Designing a minibinder against a Salvia hispanica receptor-like kinase

The target is MDIS1-interacting receptor like kinase 2-like isoform X3, from Salvia hispanica.

Target sequence: MELYENKLSGSIPKEAGNMTALVNLWINDNSLSGVIPQQIGNLHHLRILCMFMNKLSGPLPPTISNMSSLGTVDISSNTITGALPSEIGSMKLGILILDHNALTGTIPSAIGNMSDMRSLLLSSNNLNGPIPSTIGNISNLRDLLLSFNKLNGPIPSTEIFHIWSI

Starting binder sequence: MERLYADDGELILLRDKKGNRIYYDKIEKKVYLIKNGKIAKSGSYDDPELREIFEKAKKEYKK

Every structure and effect on binding described here is a computed prediction, not a measurement.

The first trial changes the binder's arginine 15 to glutamate, tyrosine 23 to leucine and lysine 38 to glutamate. Predicted binding is weaker, and the variant cannot be placed reliably on the target. In the starting baseline, Arg15 and Lys38 form salt bridges with the target's Asp99 and Asp29, so reversing their charges probably turns attraction into repulsion. Leucine also lacks the hydroxyl through which Tyr23 bonds to target Asp74.

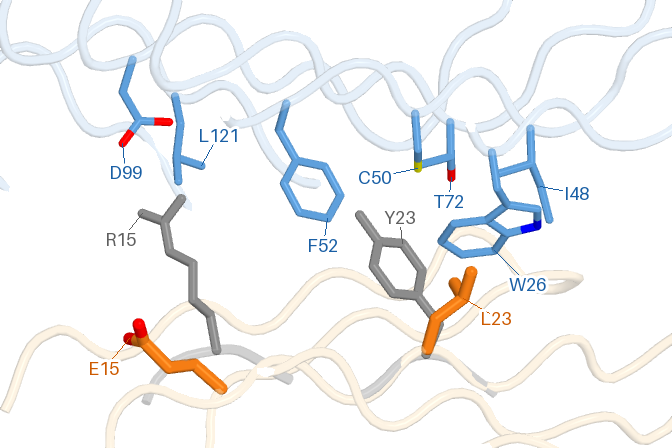
Tyrosine 23 to leucine and arginine 15 to glutamate, overlaid on the baseline pose near target Trp26, Phe52 and Asp99, with old side chains gray, new ones orange and target residues blue. Only one of the repeated predictions is pictured each time, with dashes for its possible hydrogen bonds; only those that persist from model to model count as bonds in the text.

Trial 2 changes aspartate 7 to glutamate, tyrosine 23 to aspartate and glycine 37 to alanine. The set is predicted to be harmful, leaving the pose uncertain. Tyr23 lies against the target's Trp26, Cys50 and Phe52, a greasy patch likely to suit a carboxylate poorly. The backbones of Asp7 and Gly37 bond to target Arg118 and Asn28, and may also be disturbed.

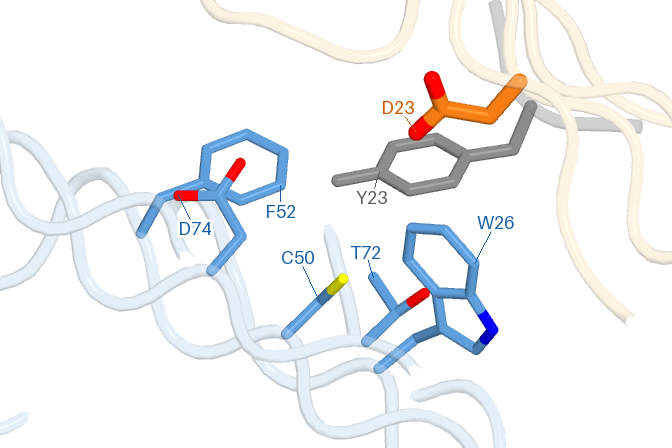
Tyrosine 23 to aspartate, with target Trp26, Cys50, Phe52 and Asp74.

Trial 3 changes serine 42 to glutamine, and predicted binding is stronger. Serine, on the binder's fifth strand, only grazes target Tyr4, whereas the longer glutamine reaches target Glu2 with a hydrogen bond. That reach seems to outweigh a lost bond between binder Glu28 and target Asn24. This becomes the baseline.

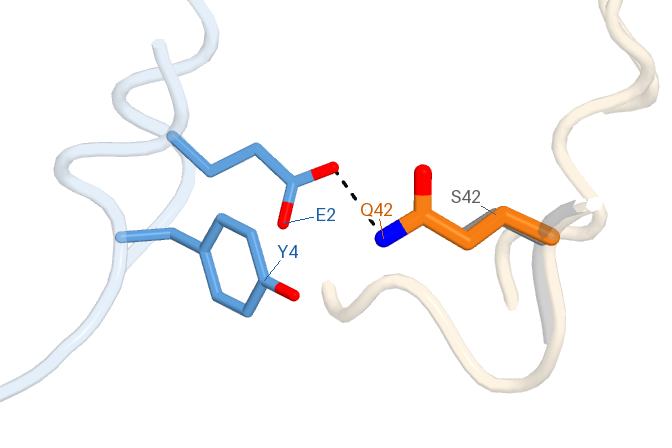
Serine 42 to glutamine, with target Glu2 and Tyr4.

In trial 4, leucine 4 to methionine, aspartate 7 to asparagine and isoleucine 34 to phenylalanine are together predicted to be harmful. Leu4 rests on the target's Leu121 and Asp143, Ile34 rests on its Trp26 and Phe52, and Asp7 makes little contact. With no dependable pose for the variant, the contacts do not identify a cause.

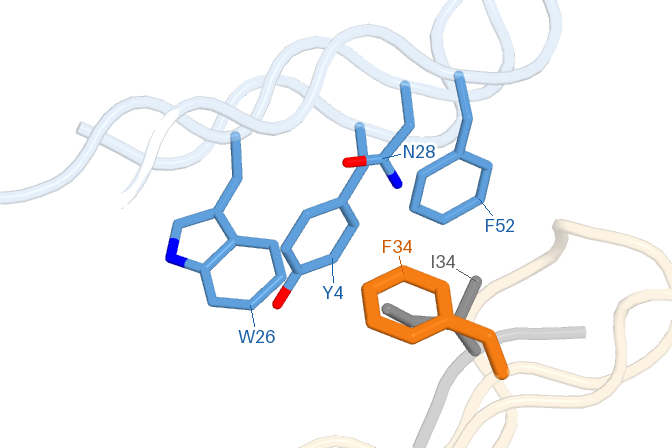
Isoleucine 34 to phenylalanine, with target Trp26, Asn28 and Phe52.

Trial 5 changes methionine 1 to leucine, aspartate 7 to arginine and aspartate 8 to glycine. Predicted binding is much weaker, with no settled pose. Glycine removes the loop side chain that bonds to target Thr72 and lies against Gly94 and Ile95. The new arginine may also repel target Arg118, and leucine may alter Met1's contact with target His100.

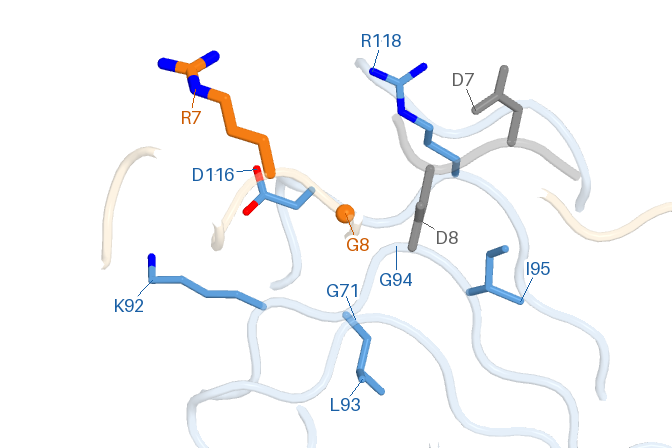
Aspartate 8 to glycine and aspartate 7 to arginine, overlaid on the baseline pose near target Gly94, Ile95 and Arg118.

Trial 6 combines arginine 21 to glutamine, lysine 30 to leucine and tyrosine 32 to phenylalanine, and is predicted to be very harmful. The variant's placement is unreliable. Arg21, on the third strand, lies on target Phe52, pairs with Asp74 and bonds to Ser76, so losing its charge and reach is a plausible cause. Lys30 only brushes target Glu2, and phenylalanine keeps the ring that Tyr32 sets against target Trp26.

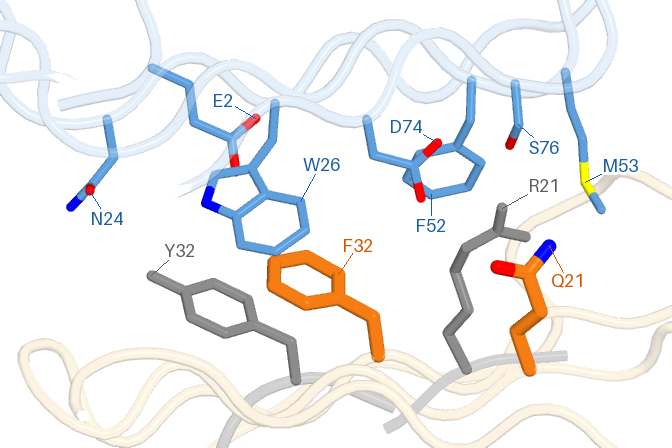
Arginine 21 to glutamine and tyrosine 32 to phenylalanine, with target Trp26, Phe52, Asp74 and Ser76.

Trial 7 changes tyrosine 5 to histidine, asparagine 36 to glutamate and isoleucine 39 to valine. Predicted binding is weaker and the pose is in doubt. Tyr5 and Asn36 hardly meet the target, but Ile39 fits against its Tyr4 and Trp26, which the shorter valine may cover less well.

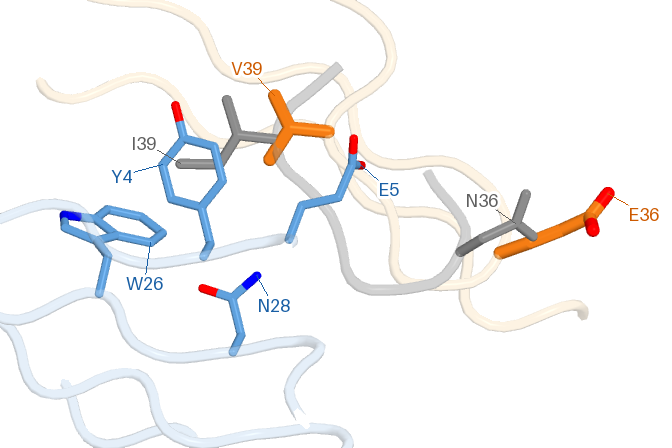
Isoleucine 39 to valine and asparagine 36 to glutamate, with target Tyr4, Trp26 and Asn28.

In trial 8, alanine 6 to leucine, isoleucine 34 to phenylalanine and isoleucine 39 to methionine are predicted to be helpful. On the first strand, Ala6 touches only target Ile95, while leucine also reaches Ile97, Ser119, Leu121 and Asp143, apparently filling unused space. Phe34 keeps target Trp26 and Phe52 and adds Asn28. Met39 keeps target Tyr4 but leaves Trp26, and binder Leu4 loses target Asp143. No substitution can be credited alone, and all three enter the baseline. Phe34 also appeared in trial 4, which shows how a group's outcome can hide an acceptable member.

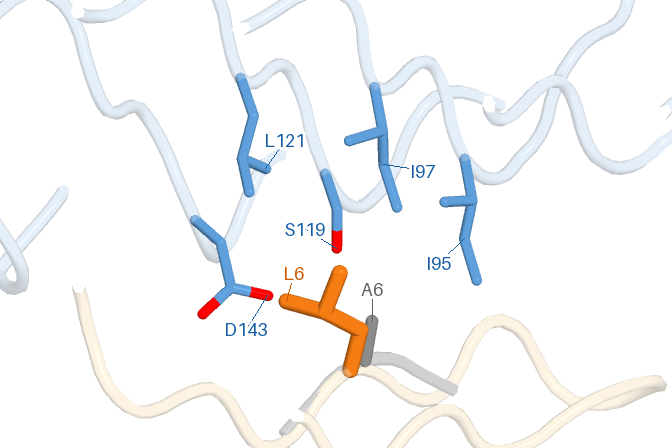
Alanine 6 to leucine, with target Ile95, Ile97, Ser119, Leu121 and Asp143.

Trial 9 changes leucine 6 to glutamine, aspartate 7 to glutamate and lysine 38 to glutamate. Predicted binding is far weaker, without a trustworthy pose. Glutamine brings a polar amide to the largely hydrophobic site of Leu6, and Glu38 replaces a salt bridge to target Asp29 with a like charge. Either could contribute.

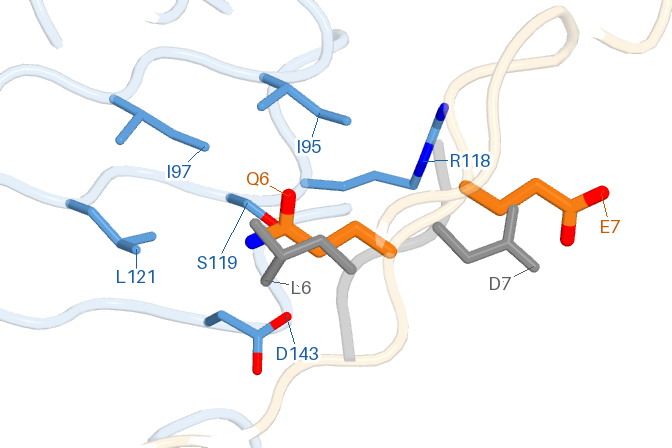
Leucine 6 to glutamine and aspartate 7 to glutamate, with target Ile95, Ile97, Arg118 and Leu121.

Trial 10, with leucine 6 to phenylalanine, aspartate 8 to asparagine and glutamate 28 to asparagine, is predicted to be very harmful. The pose is again unresolved. A rigid ring may be too bulky where leucine fits, although the change to Asp8, beside target Gly94 and Ile95, could also matter. Glu28 has little contact to lose.

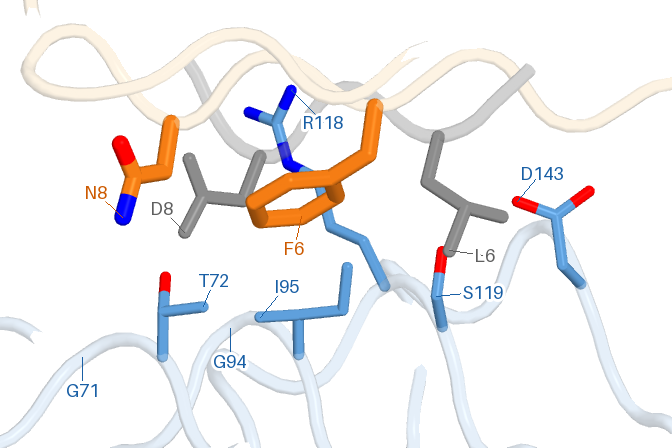
Leucine 6 to phenylalanine and aspartate 8 to asparagine, with target Gly94, Ile95, Ser119 and Asp143.

Trial 11 changes arginine 21 to asparagine, tyrosine 23 to leucine and glycine 37 to arginine. Predicted binding is much weaker, and no clear pose emerges. The binder gives up both Arg21's salt bridge and Tyr23's hydrogen bond to target Asp74. A large side chain at position 37 may also strain the loop that bonds to target Asn28.

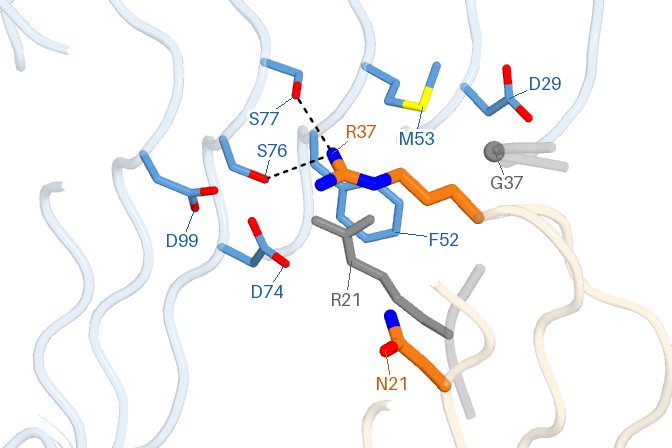
Glycine 37 to arginine and arginine 21 to asparagine, with target Asp29, Phe52, Asp74 and Ser76.

Trial 12 changes glutamate 28 to phenylalanine, which is predicted to be harmless but no help. This loop residue goes from skimming target Arg47 to resting on Val23 and Arg47, while binder Lys38 loses its salt bridge to target Asp29. Gain and loss may cancel, and the baseline stays.

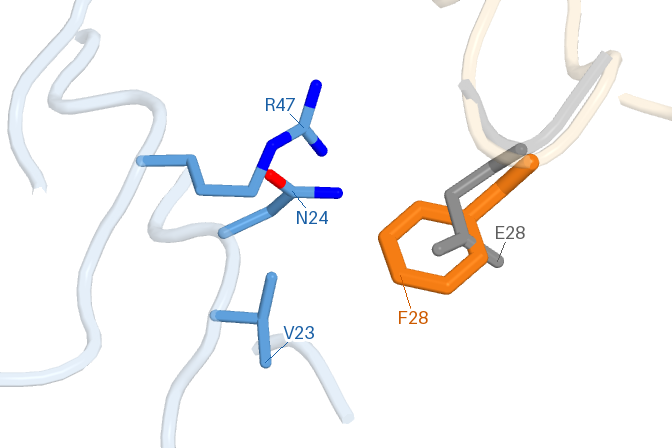
Glutamate 28 to phenylalanine, with target Val23, Asn24 and Arg47.

Trial 13 changes tyrosine 5 to phenylalanine, leucine 13 to tyrosine and asparagine 36 to aspartate. Predicted binding is stronger. On the second strand, Leu13 scarcely reaches target Asp74 and Ile97, whereas tyrosine lies against both and bonds to Asp74, suiting this mixed polar and greasy spot. Asp36 gains a backbone hydrogen bond to target Asn30, and Phe5 remains peripheral. Binder Leu11 gains contact with target Thr72, while Lys38 loses its salt bridge. Tyr13 is a plausible but unproven driver, and all three are carried forward.

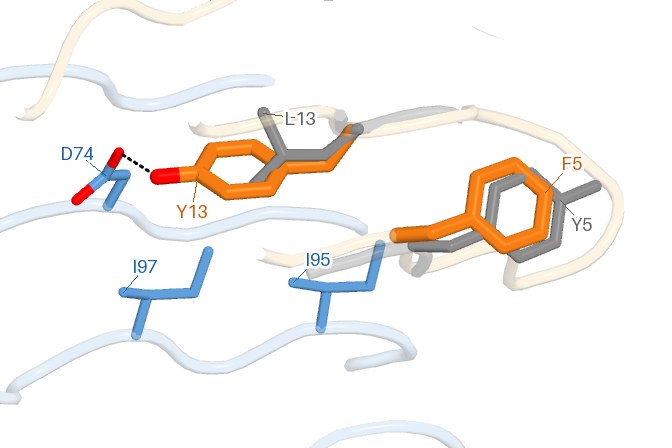
Leucine 13 to tyrosine and tyrosine 5 to phenylalanine, with target Asp74, Ile95 and Ile97.

In trial 14, leucine 11 to valine, tyrosine 23 to isoleucine and isoleucine 27 to glutamate are predicted to be helpful. Glu27 keeps its predecessor's contact with target Arg47 and adds a salt bridge. Val11 keeps target Ile48 and trades Thr72 for Ile95. Ile23 retains only target Trp26, giving up Cys50, Phe52 and the bond to Asp74, perhaps tolerably because Tyr13 now bonds there. Binder Glu28 regains its bond to target Asn24, while Asp36 loses its bond to target Asn30. The whole set joins the baseline.

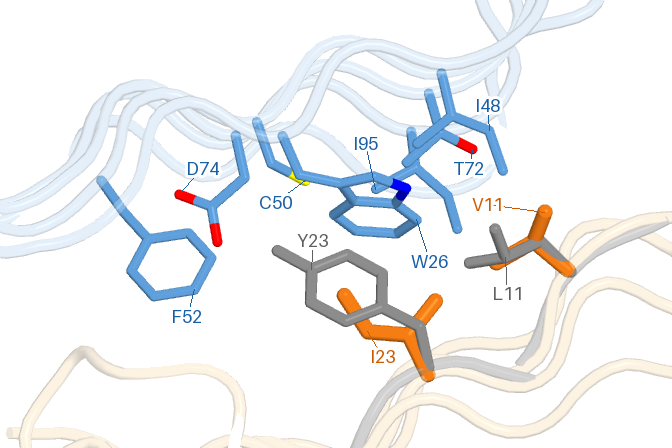
Tyrosine 23 to isoleucine and leucine 11 to valine, with target Trp26, Ile48, Phe52, Asp74 and Ile95.

Trial 15 changes leucine 4 to tyrosine, and predicted binding is far weaker. Leucine sits on target Leu121, but tyrosine lies on Leu145 instead, and binder Met1 and Glu2 lose their contacts with target His100 and Leu145. The ring seems to displace the start of the chain. New contacts from binder Tyr13 and Arg15 do not make up for the change.

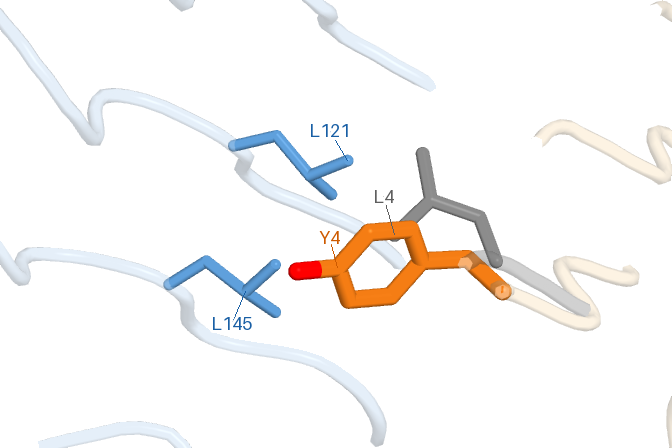
Leucine 4 to tyrosine, with target Leu121 and Leu145.

Trial 16 changes isoleucine 22 to valine, glutamate 28 to phenylalanine and leucine 33 to tyrosine, and is predicted to be harmful. Phe28 touches target Val23 but now costs the hydrogen bond to Asn24, which the baseline in trial 12 lacked. Positions 22 and 33 have no lasting target contact before or after, so any effect from them is presumably indirect. The baseline stays.

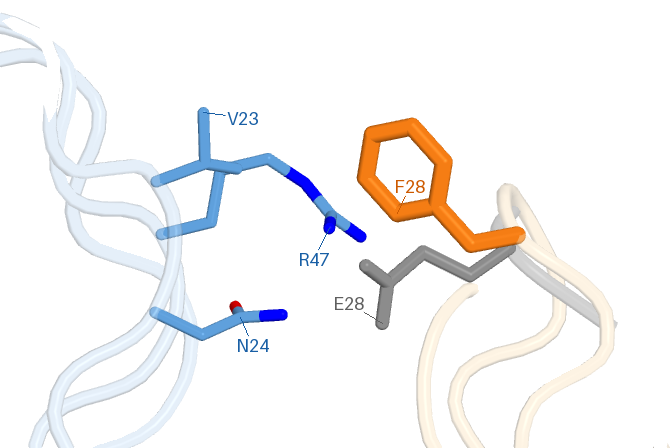
Glutamate 28 to phenylalanine, with target Val23, Asn24 and Arg47.

The best design overall comes from trial 14 and carries the substitutions of trials 3, 8, 13 and 14. Its predicted binding is far stronger than the start's, and its interface is modelled with confidence.

Final binder sequence: MERLFLDDGEVIYLRDKKGNRIIYDKEEKKVYLFKDGKMAKQGSYDDPELREIFEKAKKEYKK

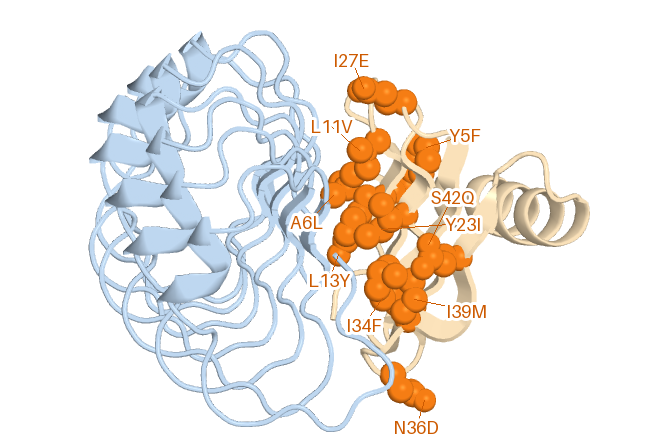
The final complex, with the target pale blue, the binder pale orange and side chains that differ from the start as orange spheres.

The predictions favor a binder that covers two hydrophobic areas on the target's strands. Around target Ile95, Ile97 and Leu121, they favor leucines at binder positions 4 and 6, with Val11 nearby. Around target Tyr4, Trp26 and Phe52, they favor nonpolar or aromatic side chains, here binder Ile23, Tyr32, Phe34 and Met39.

The favored polar partners are binder Arg21 and Tyr13 for target Asp74, Arg15 for target Asp99, and Asp25 and Glu27 for target Arg47. At the edge, binder Gln42 is long enough to bond to target Glu2 or, in the final design, Tyr4.

The clearest thing to avoid is tyrosine at binder position 4. On the weaker evidence of grouped substitutions, the predictions also disfavor a polar or aromatic residue at 6, acids at 15, 23 or 38, and replacing Asp8, Arg21 or Gly37.